Biochemist: The target is the integrase SAM-like N-terminal domain-containing protein from Flavobacterium, and the sequence here may be one domain of it. The binder is a nanobody of 121 residues, and both chains are counted straight through rather than by an antibody scheme.
Target sequence: MENARTQGIQRNKLLRYRAVLETYLFYKTDDIPFTVVWRKYVYPKHFISKGTLYNIINTPINKQLKEIDNQISLFD
Starting nanobody: QVQLVESGGGLVQAGGSLRLSCAASGFTSSIIGTHWYRQAPGKEREWVAAIYSESGETHYADSVKGRFTISRDNAKNTVYLQMNSLKPEDTAVYYCNVAVLSYDTDDYYYWGQGTQVTVSA
What does the site look like, and how does the starting design meet it?

Structural biologist: Everything here is computed, not measured: a model predicts the complexes and ranks their binding. The site combines a helical stretch of the target (L15, R18, L21, E22, Y24, L25, F26, Y27), the loop after it (K28 to D31), and a second patch from T59 to K66, with K45 nearby. It is greasy in the middle, with charges of both signs around it.

In the starting pose, binder I32 in CDR1 packs on target E22 and L25. In CDR2, Y52 packs on F26 and hydrogen-bonds E22, while E54 sits near E22 with the same charge. CDR3 does much of the work: L101 packs on R18, L21 and E22, Y108 on L21 and L25, and D106 on P60 and N62, its side chain also hydrogen-bonding the backbone of I61, N62 and K63. In the framework, R45 forms a salt bridge with target D30.

Biochemist: That design is the first reference. Round 1 has two CDR3 changes, Y to S at position 103 and T to Y at position 105. Y103 packs on target R18 and L65, and the backbone of T105 hydrogen-bonds N62. What happens?

Structural biologist: Predicted binding is weaker, so the reference stays. S103 only grazes N62 and K66, and Y105 has no lasting contact. Y52 also loses its hydrogen bond to E22. A likely reason is that serine is too small to replace the tyrosine's packing, though the two changes can't be separated.

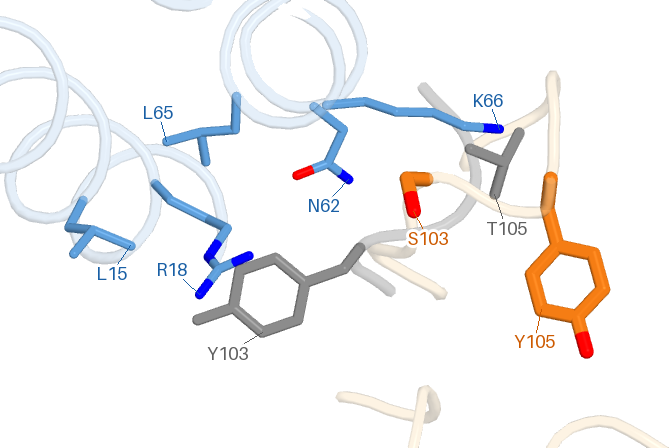
Close-up of Y to S at 103 and T to Y at 105, old side chains gray, new ones orange, and target L15, R18, N62, L65 and K66 blue. These views use one predicted model apiece and draw its polar contacts as dashes; the text follows the consensus of the predictions, so the two can differ.

Biochemist: Round 2 also stays in CDR3: A to V at position 99, where A99 packs on target L25, and Y to W at position 103.

Structural biologist: This pair is predicted to bind better and becomes the reference. V99 stays on L25, and W103 packs on L15 and R18. Two hydrogen bonds disappear, Y52 to E22 and D106 to the N62 side chain. The larger nonpolar surfaces probably help, but neither change can claim the credit alone.

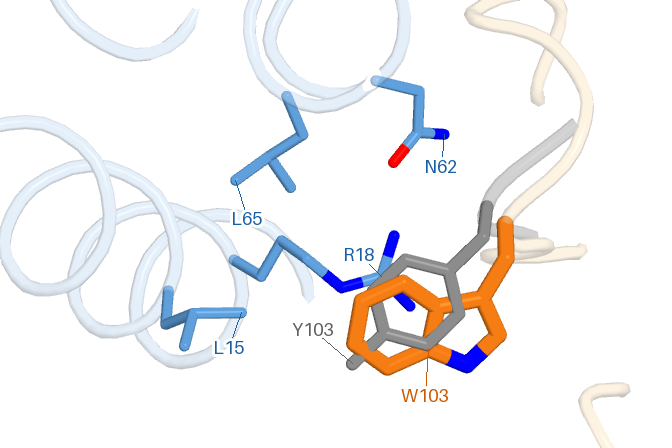
Close-up of Y to W at 103, with target L15, R18, N62 and L65.

Biochemist: With V99 and W103 carried forward, round 3 takes Y to Q at position 52 in CDR2 and D to A at position 106 in CDR3.

Structural biologist: Affinity is expected to fall, and the reference holds. Q52 still packs on target F26, but A106 loses every contact D106 had with P60, I61, N62 and K63. W103 shifts from L15 and R18 to N62 and K66. Alanine has no carboxylate to make those hydrogen bonds, which plausibly accounts for part of the drop.

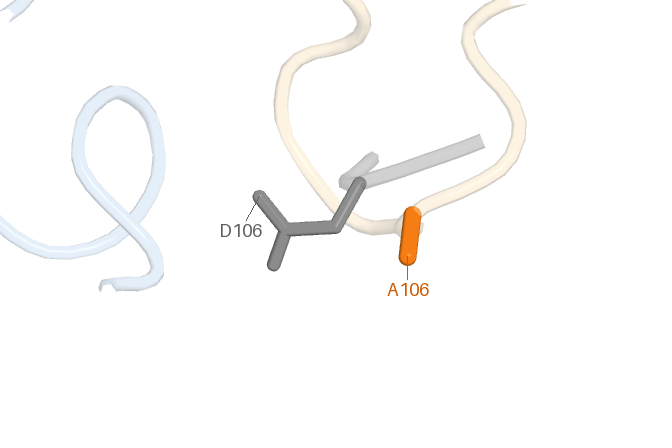
Close-up of D to A at 106, the old binder laid onto the new pose, with no target residue close enough to be drawn.

Biochemist: Round 4 tries Y to N at position 52 and Y to L at position 108, so an aromatic ring goes from both CDR2 and CDR3.

Structural biologist: The model predicts weaker binding, and the reference is unchanged. N52 keeps F26, while L108 holds L25 but drops L21. W103 also leaves L15 and R18. New contacts from E57 and H59 to target Y27 don't make up for this. The smaller side chains probably cover less of the greasy surface.

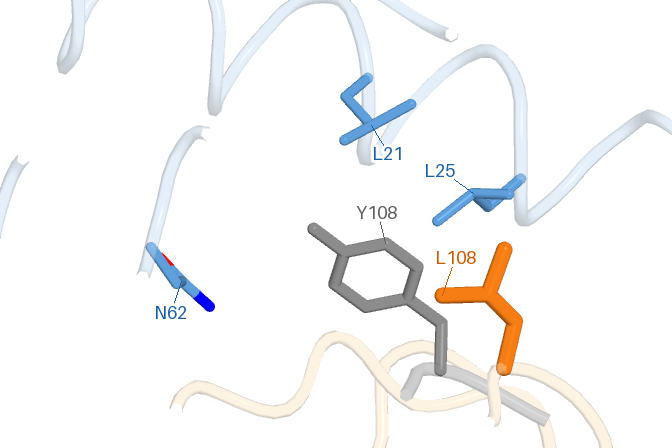
Close-up of Y to L at 108, with target L21, L25 and N62.

Biochemist: Round 5 changes two neighbours in CDR3, L to G at position 101 and S to D at position 102. L101 packs on target R18, L21 and E22, and the backbone of S102 hydrogen-bonds R18 and N62.

Structural biologist: Predicted binding is far weaker, and the reference remains. The model can't settle on a placement for the complex, so there are no new contacts to interpret. Glycine has no side chain to fill the place of L101, a reasonable suspicion that this pair can't prove.

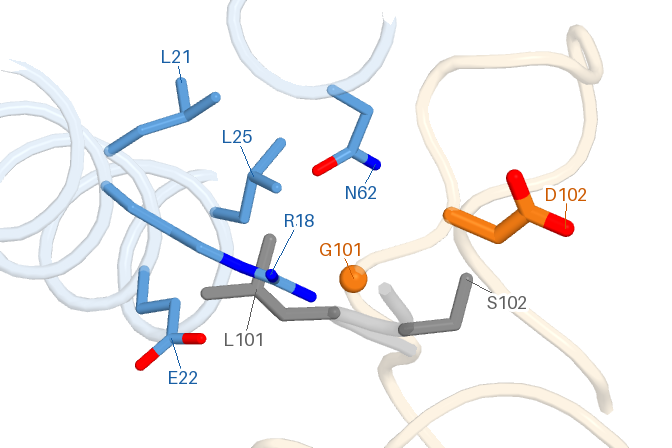
Close-up of L to G at 101 and S to D at 102, with target R18, L21, E22, L25 and N62.

Biochemist: In round 6 the changes are I to K at position 32 in CDR1 and T to L at position 105 in CDR3. In the reference, I32 packs on target E22, L25 and F26.

Structural biologist: Affinity is expected to drop sharply, so nothing is carried forward. K32 keeps E22 but loses L25 and F26, and L105 loses the backbone hydrogen bond to N62. The backbone bonds from S102 to R18 and from D104 to K66 go too. A charged lysine probably suits the greasy L25 and F26 poorly.

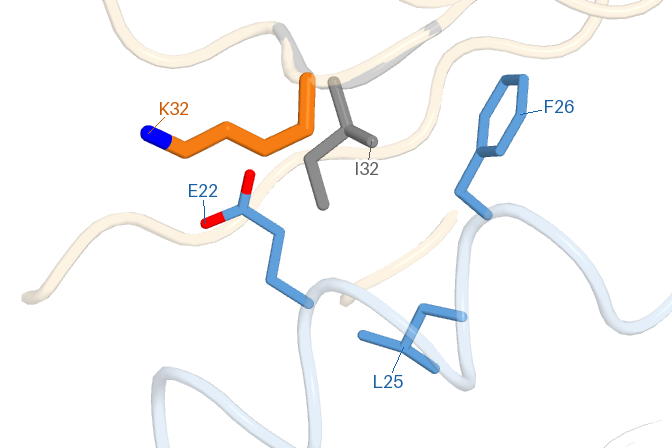
Close-up of I to K at 32, with target E22, L25 and F26.

Biochemist: Round 7 combines E to K at position 54 in CDR2 with S to D at position 102 in CDR3. E54 has no lasting contact in the reference.

Structural biologist: Predicted binding is stronger, and both changes join the reference. K54 just reaches target E22, and D102 keeps the backbone hydrogen bonds to R18 and N62. Charge offers a plausible reason, with lysine near a glutamate and aspartate near an arginine, but the two effects aren't separated. Since D at 102 is tolerated here, suspicion for round 5 falls more heavily on G101.

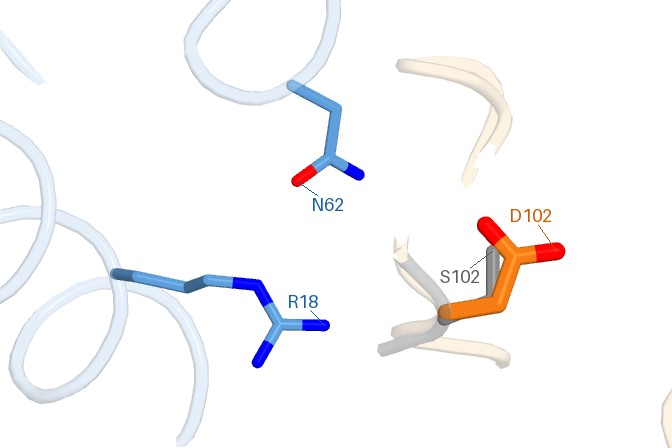
Close-up of S to D at 102, with target R18 and N62.

Biochemist: The reference now has V99, W103, K54 and D102. Round 8 takes D to G at position 106 and Y to F at position 108.

Structural biologist: This version is predicted to bind much worse, and the reference stands. G106 has no lasting contact, and F108 keeps target L25 but not L21. D102 loses both backbone hydrogen bonds, and W103 slides off L15 towards L21 and N62. Glycine, like alanine, lacks the carboxylate that D106 uses.

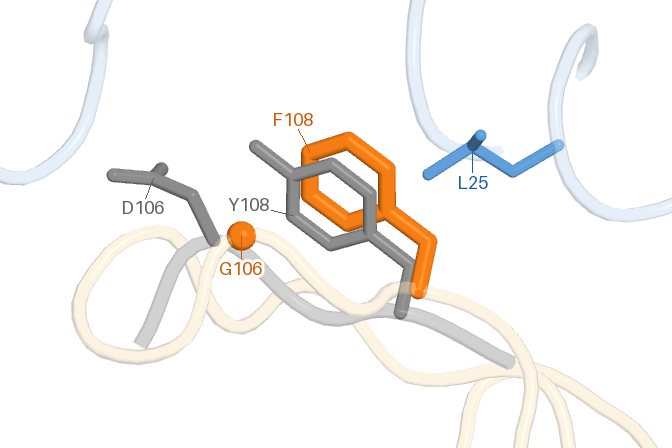
Close-up of D to G at 106 and Y to F at 108, the old binder laid onto the new pose, with target L25.

Biochemist: Round 9 pairs I to E at position 32 with Y to N at position 52.

Structural biologist: A large loss of affinity is expected, and the reference is kept. No reliable placement emerges, so the new contacts can't be read. E32 would bring a negative charge towards target E22, a likely source of repulsion, but N52 changes at the same time.

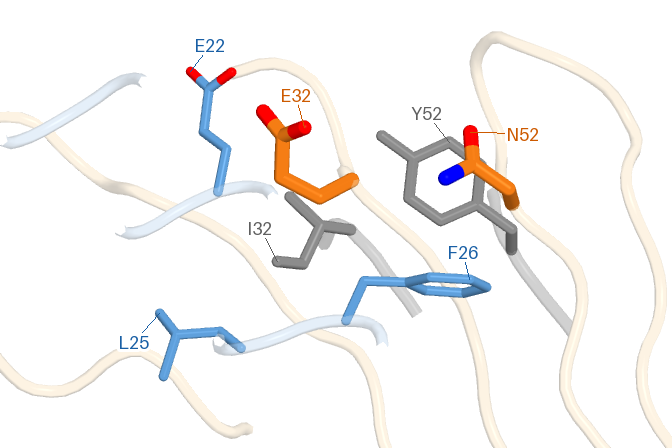
Close-up of I to E at 32 and Y to N at 52, with target E22, L25 and F26.

Biochemist: For round 10, the changes are Y to F at position 52 and D to T at position 106.

Structural biologist: Predicted binding is far weaker, and the reference doesn't move. F52 still packs on target F26, but T106 touches nothing steadily. W103 comes away from L15 and R18, and D102 loses its backbone bond to R18. Threonine is polar but has no carboxylate, which may be why it can't stand in for D106.

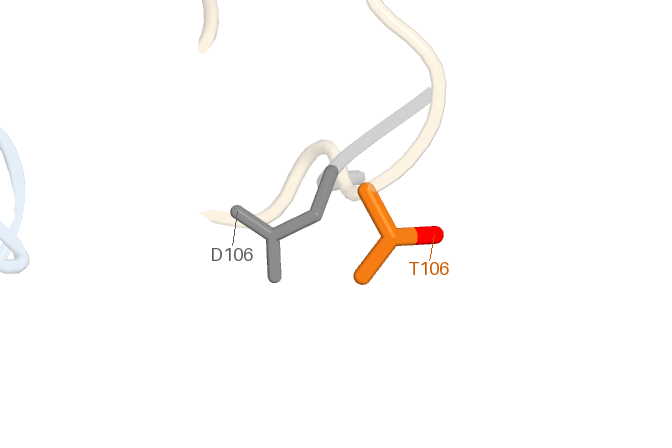
Close-up of D to T at 106, the old binder laid onto the new pose, with no target residue close enough to be drawn.

Biochemist: Round 11 keeps the negative charge, with D to E at position 106, alongside Y to F at position 108.

Structural biologist: It is predicted to bind far worse, leaving the reference in place. E106 only skims target P60 and makes none of the hydrogen bonds of D106. F108 still packs on L21 and L25. Glutamate is longer than aspartate, so size as well as charge seems to matter at 106.

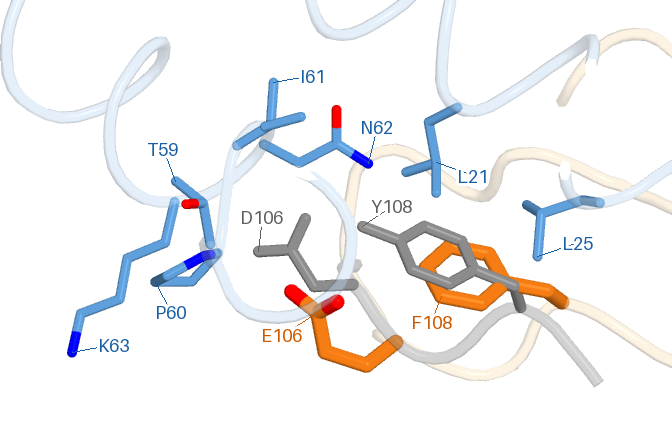
Close-up of D to E at 106 and Y to F at 108, with target L21, L25, T59, P60, I61, N62 and K63.

Biochemist: Round 12 has G to Y at position 33 in CDR1 and E to Y at position 57 in CDR2. G33 lightly touches target F26, and E57 lightly touches Y27.

Structural biologist: The model expects much lower affinity, and the reference survives. Y33 does pack on F26, but I32 loses E22 and L25, and the H35 side chain loses its hydrogen bond to the backbone of F26. Y57 makes no lasting contact. The bulk of Y33 probably crowds its neighbours.

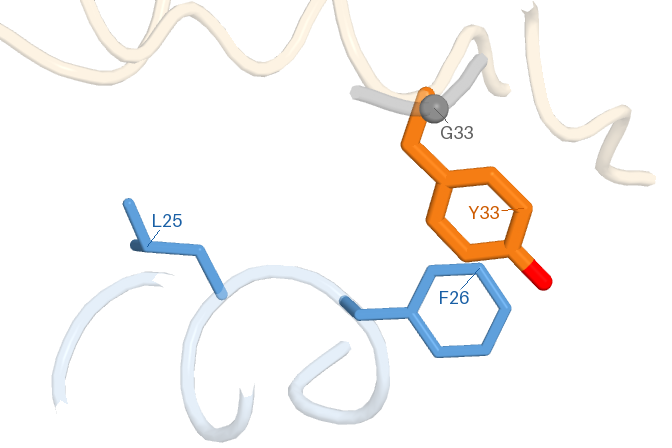
Close-up of G to Y at 33, with target L25 and F26.

Biochemist: Round 13 brings I to K at position 32 together with Y to F at position 108.

Structural biologist: Predicted binding is far weaker, so the reference stays. K32 again keeps only target E22, while F108 holds both L21 and L25. The Y37 side chain loses its hydrogen bond to the backbone of target D30. Lysine's charge beside a greasy patch is again the simplest explanation, though F108 may contribute.

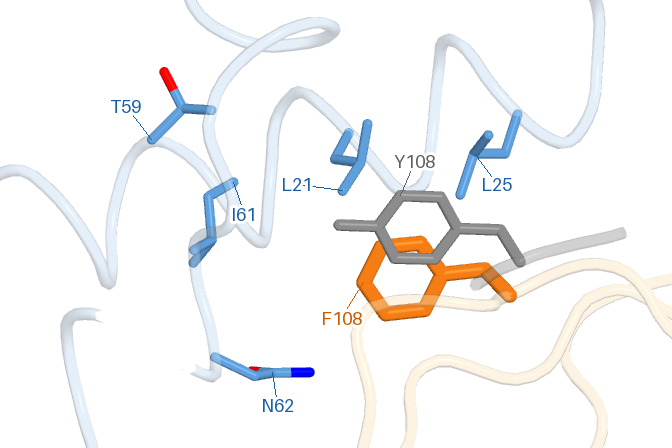
Close-up of Y to F at 108, with target L21, L25, T59, I61 and N62.

Biochemist: Round 14 changes adjacent CDR1 residues, I to F at position 32 and G to R at position 33.

Structural biologist: Affinity is predicted to be greatly reduced, and the reference is retained. Yet F32 keeps all its partners, and R33 gains hydrogen bonds to the backbone of target L25, F26 and K28. The cost shows elsewhere: R45 loses its salt bridge with target D30, and H35 its bond to the F26 backbone. A large arginine in place of glycine probably disturbs those contacts.

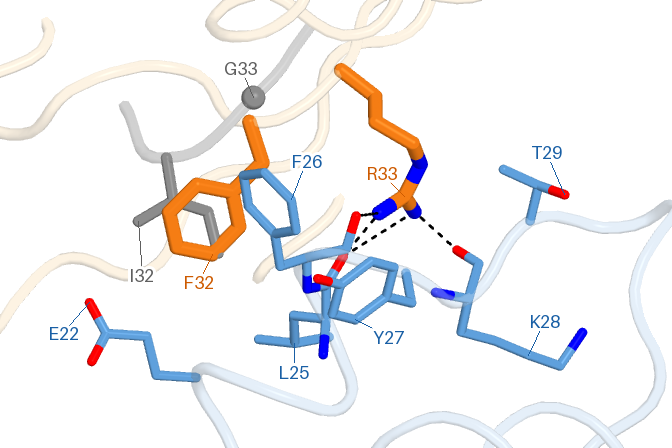
Close-up of I to F at 32 and G to R at 33, with target E22, L25, F26, Y27, K28 and T29.

Biochemist: Round 15 takes S to D at position 30 and I to V at position 32, both in CDR1. S30 has no lasting contact with the target.

Structural biologist: The pair is predicted to bind better, and it enters the reference. The contacts don't explain why: the binder's new D30 touches nothing steadily, and V32 packs on target E22 without L25 or F26. Valine does stay small and nonpolar.

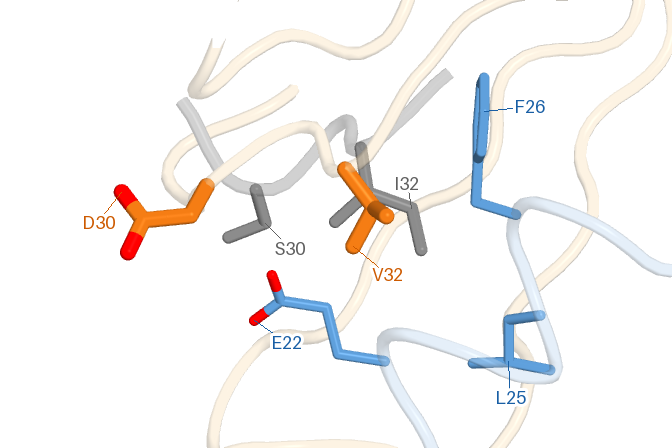
Close-up of S to D at 30 and I to V at 32, with target E22, L25 and F26.

Biochemist: Round 16 restores two earlier residues, with V to I at position 32 and D to S at position 102.

Structural biologist: Predicted binding is weaker, and the reference keeps V32 and D102. I32 still packs on target E22, and S102 keeps both backbone hydrogen bonds, but H35 no longer packs on F26. Losing a negative charge near R18 may contribute, though V32 is reversed as well.

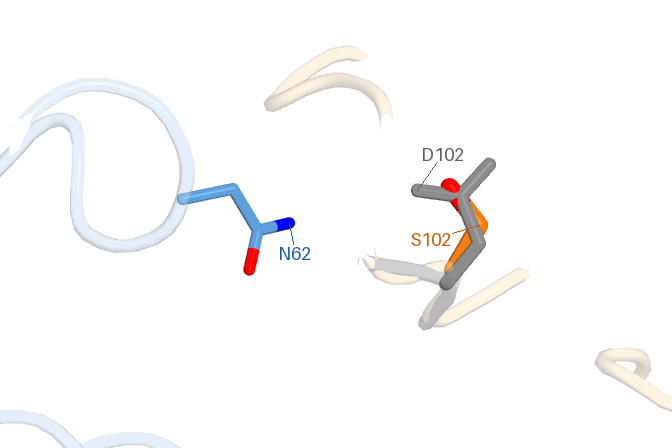
Close-up of D to S at 102, with target N62.

Biochemist: Which design is best overall, and how does it compare with the start?

Structural biologist: It is the reference from round 15, predicted to bind far better than the start. It carries D30, V32, K54, V99, D102 and W103. In its pose, K54 forms a salt bridge with target E22, and W103 packs on L15, R18 and L65.
Final nanobody: QVQLVESGGGLVQAGGSLRLSCAASGFTSDIVGTHWYRQAPGKEREWVAAIYSKSGETHYADSVKGRFTISRDNAKNTVYLQMNSLKPEDTAVYYCNVVVLDWDTDDYYYWGQGTQVTVSA

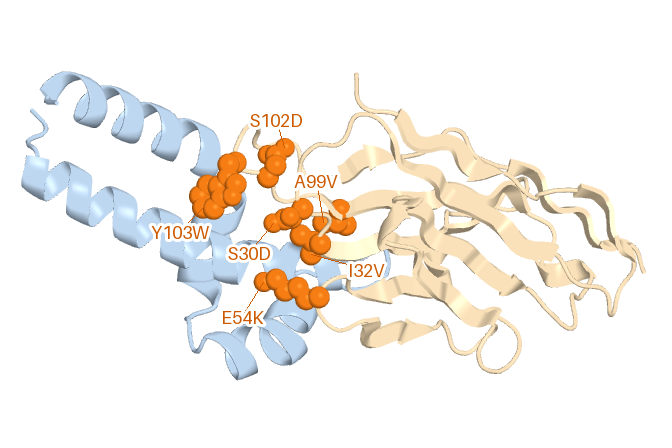
The whole final complex, target pale blue and binder pale orange, with the side chains that differ from the start as orange spheres.

Biochemist: What does this target want from a binder?

Structural biologist: The predictions favor a CDR3 that covers the greasy helix and also reaches the N62 patch. Position 106 is the most consistent: aspartate is favored, and A, G, T and E all lose its hydrogen bonds and rank lower, though always beside another change. At 103 a broad aromatic is favored, with W in the better design and S in a weaker one. L101 looks worth keeping, since its one replacement, G, coincides with a collapse. Y108 is also best kept: L and F rank lower in every pairing, even where F holds the same packing, so the contacts don't fully say why.

In CDR1, position 32 favors a small nonpolar residue. K and E go with large losses, while F is unresolved because R33 came with it. G33 is best left alone, as Y and R both disturb nearby contacts. In CDR2, lysine at 54 suits target E22, and Y52 is the safer choice, although its replacements never appear alone. Aspartate at 102 fits the positive R18 nearby.

What to avoid, then, is charge against L25 and F26, bulk at 33, and anything but aspartate at 106. These are patterns in predictions, and whether any of these designs really binds is unknown.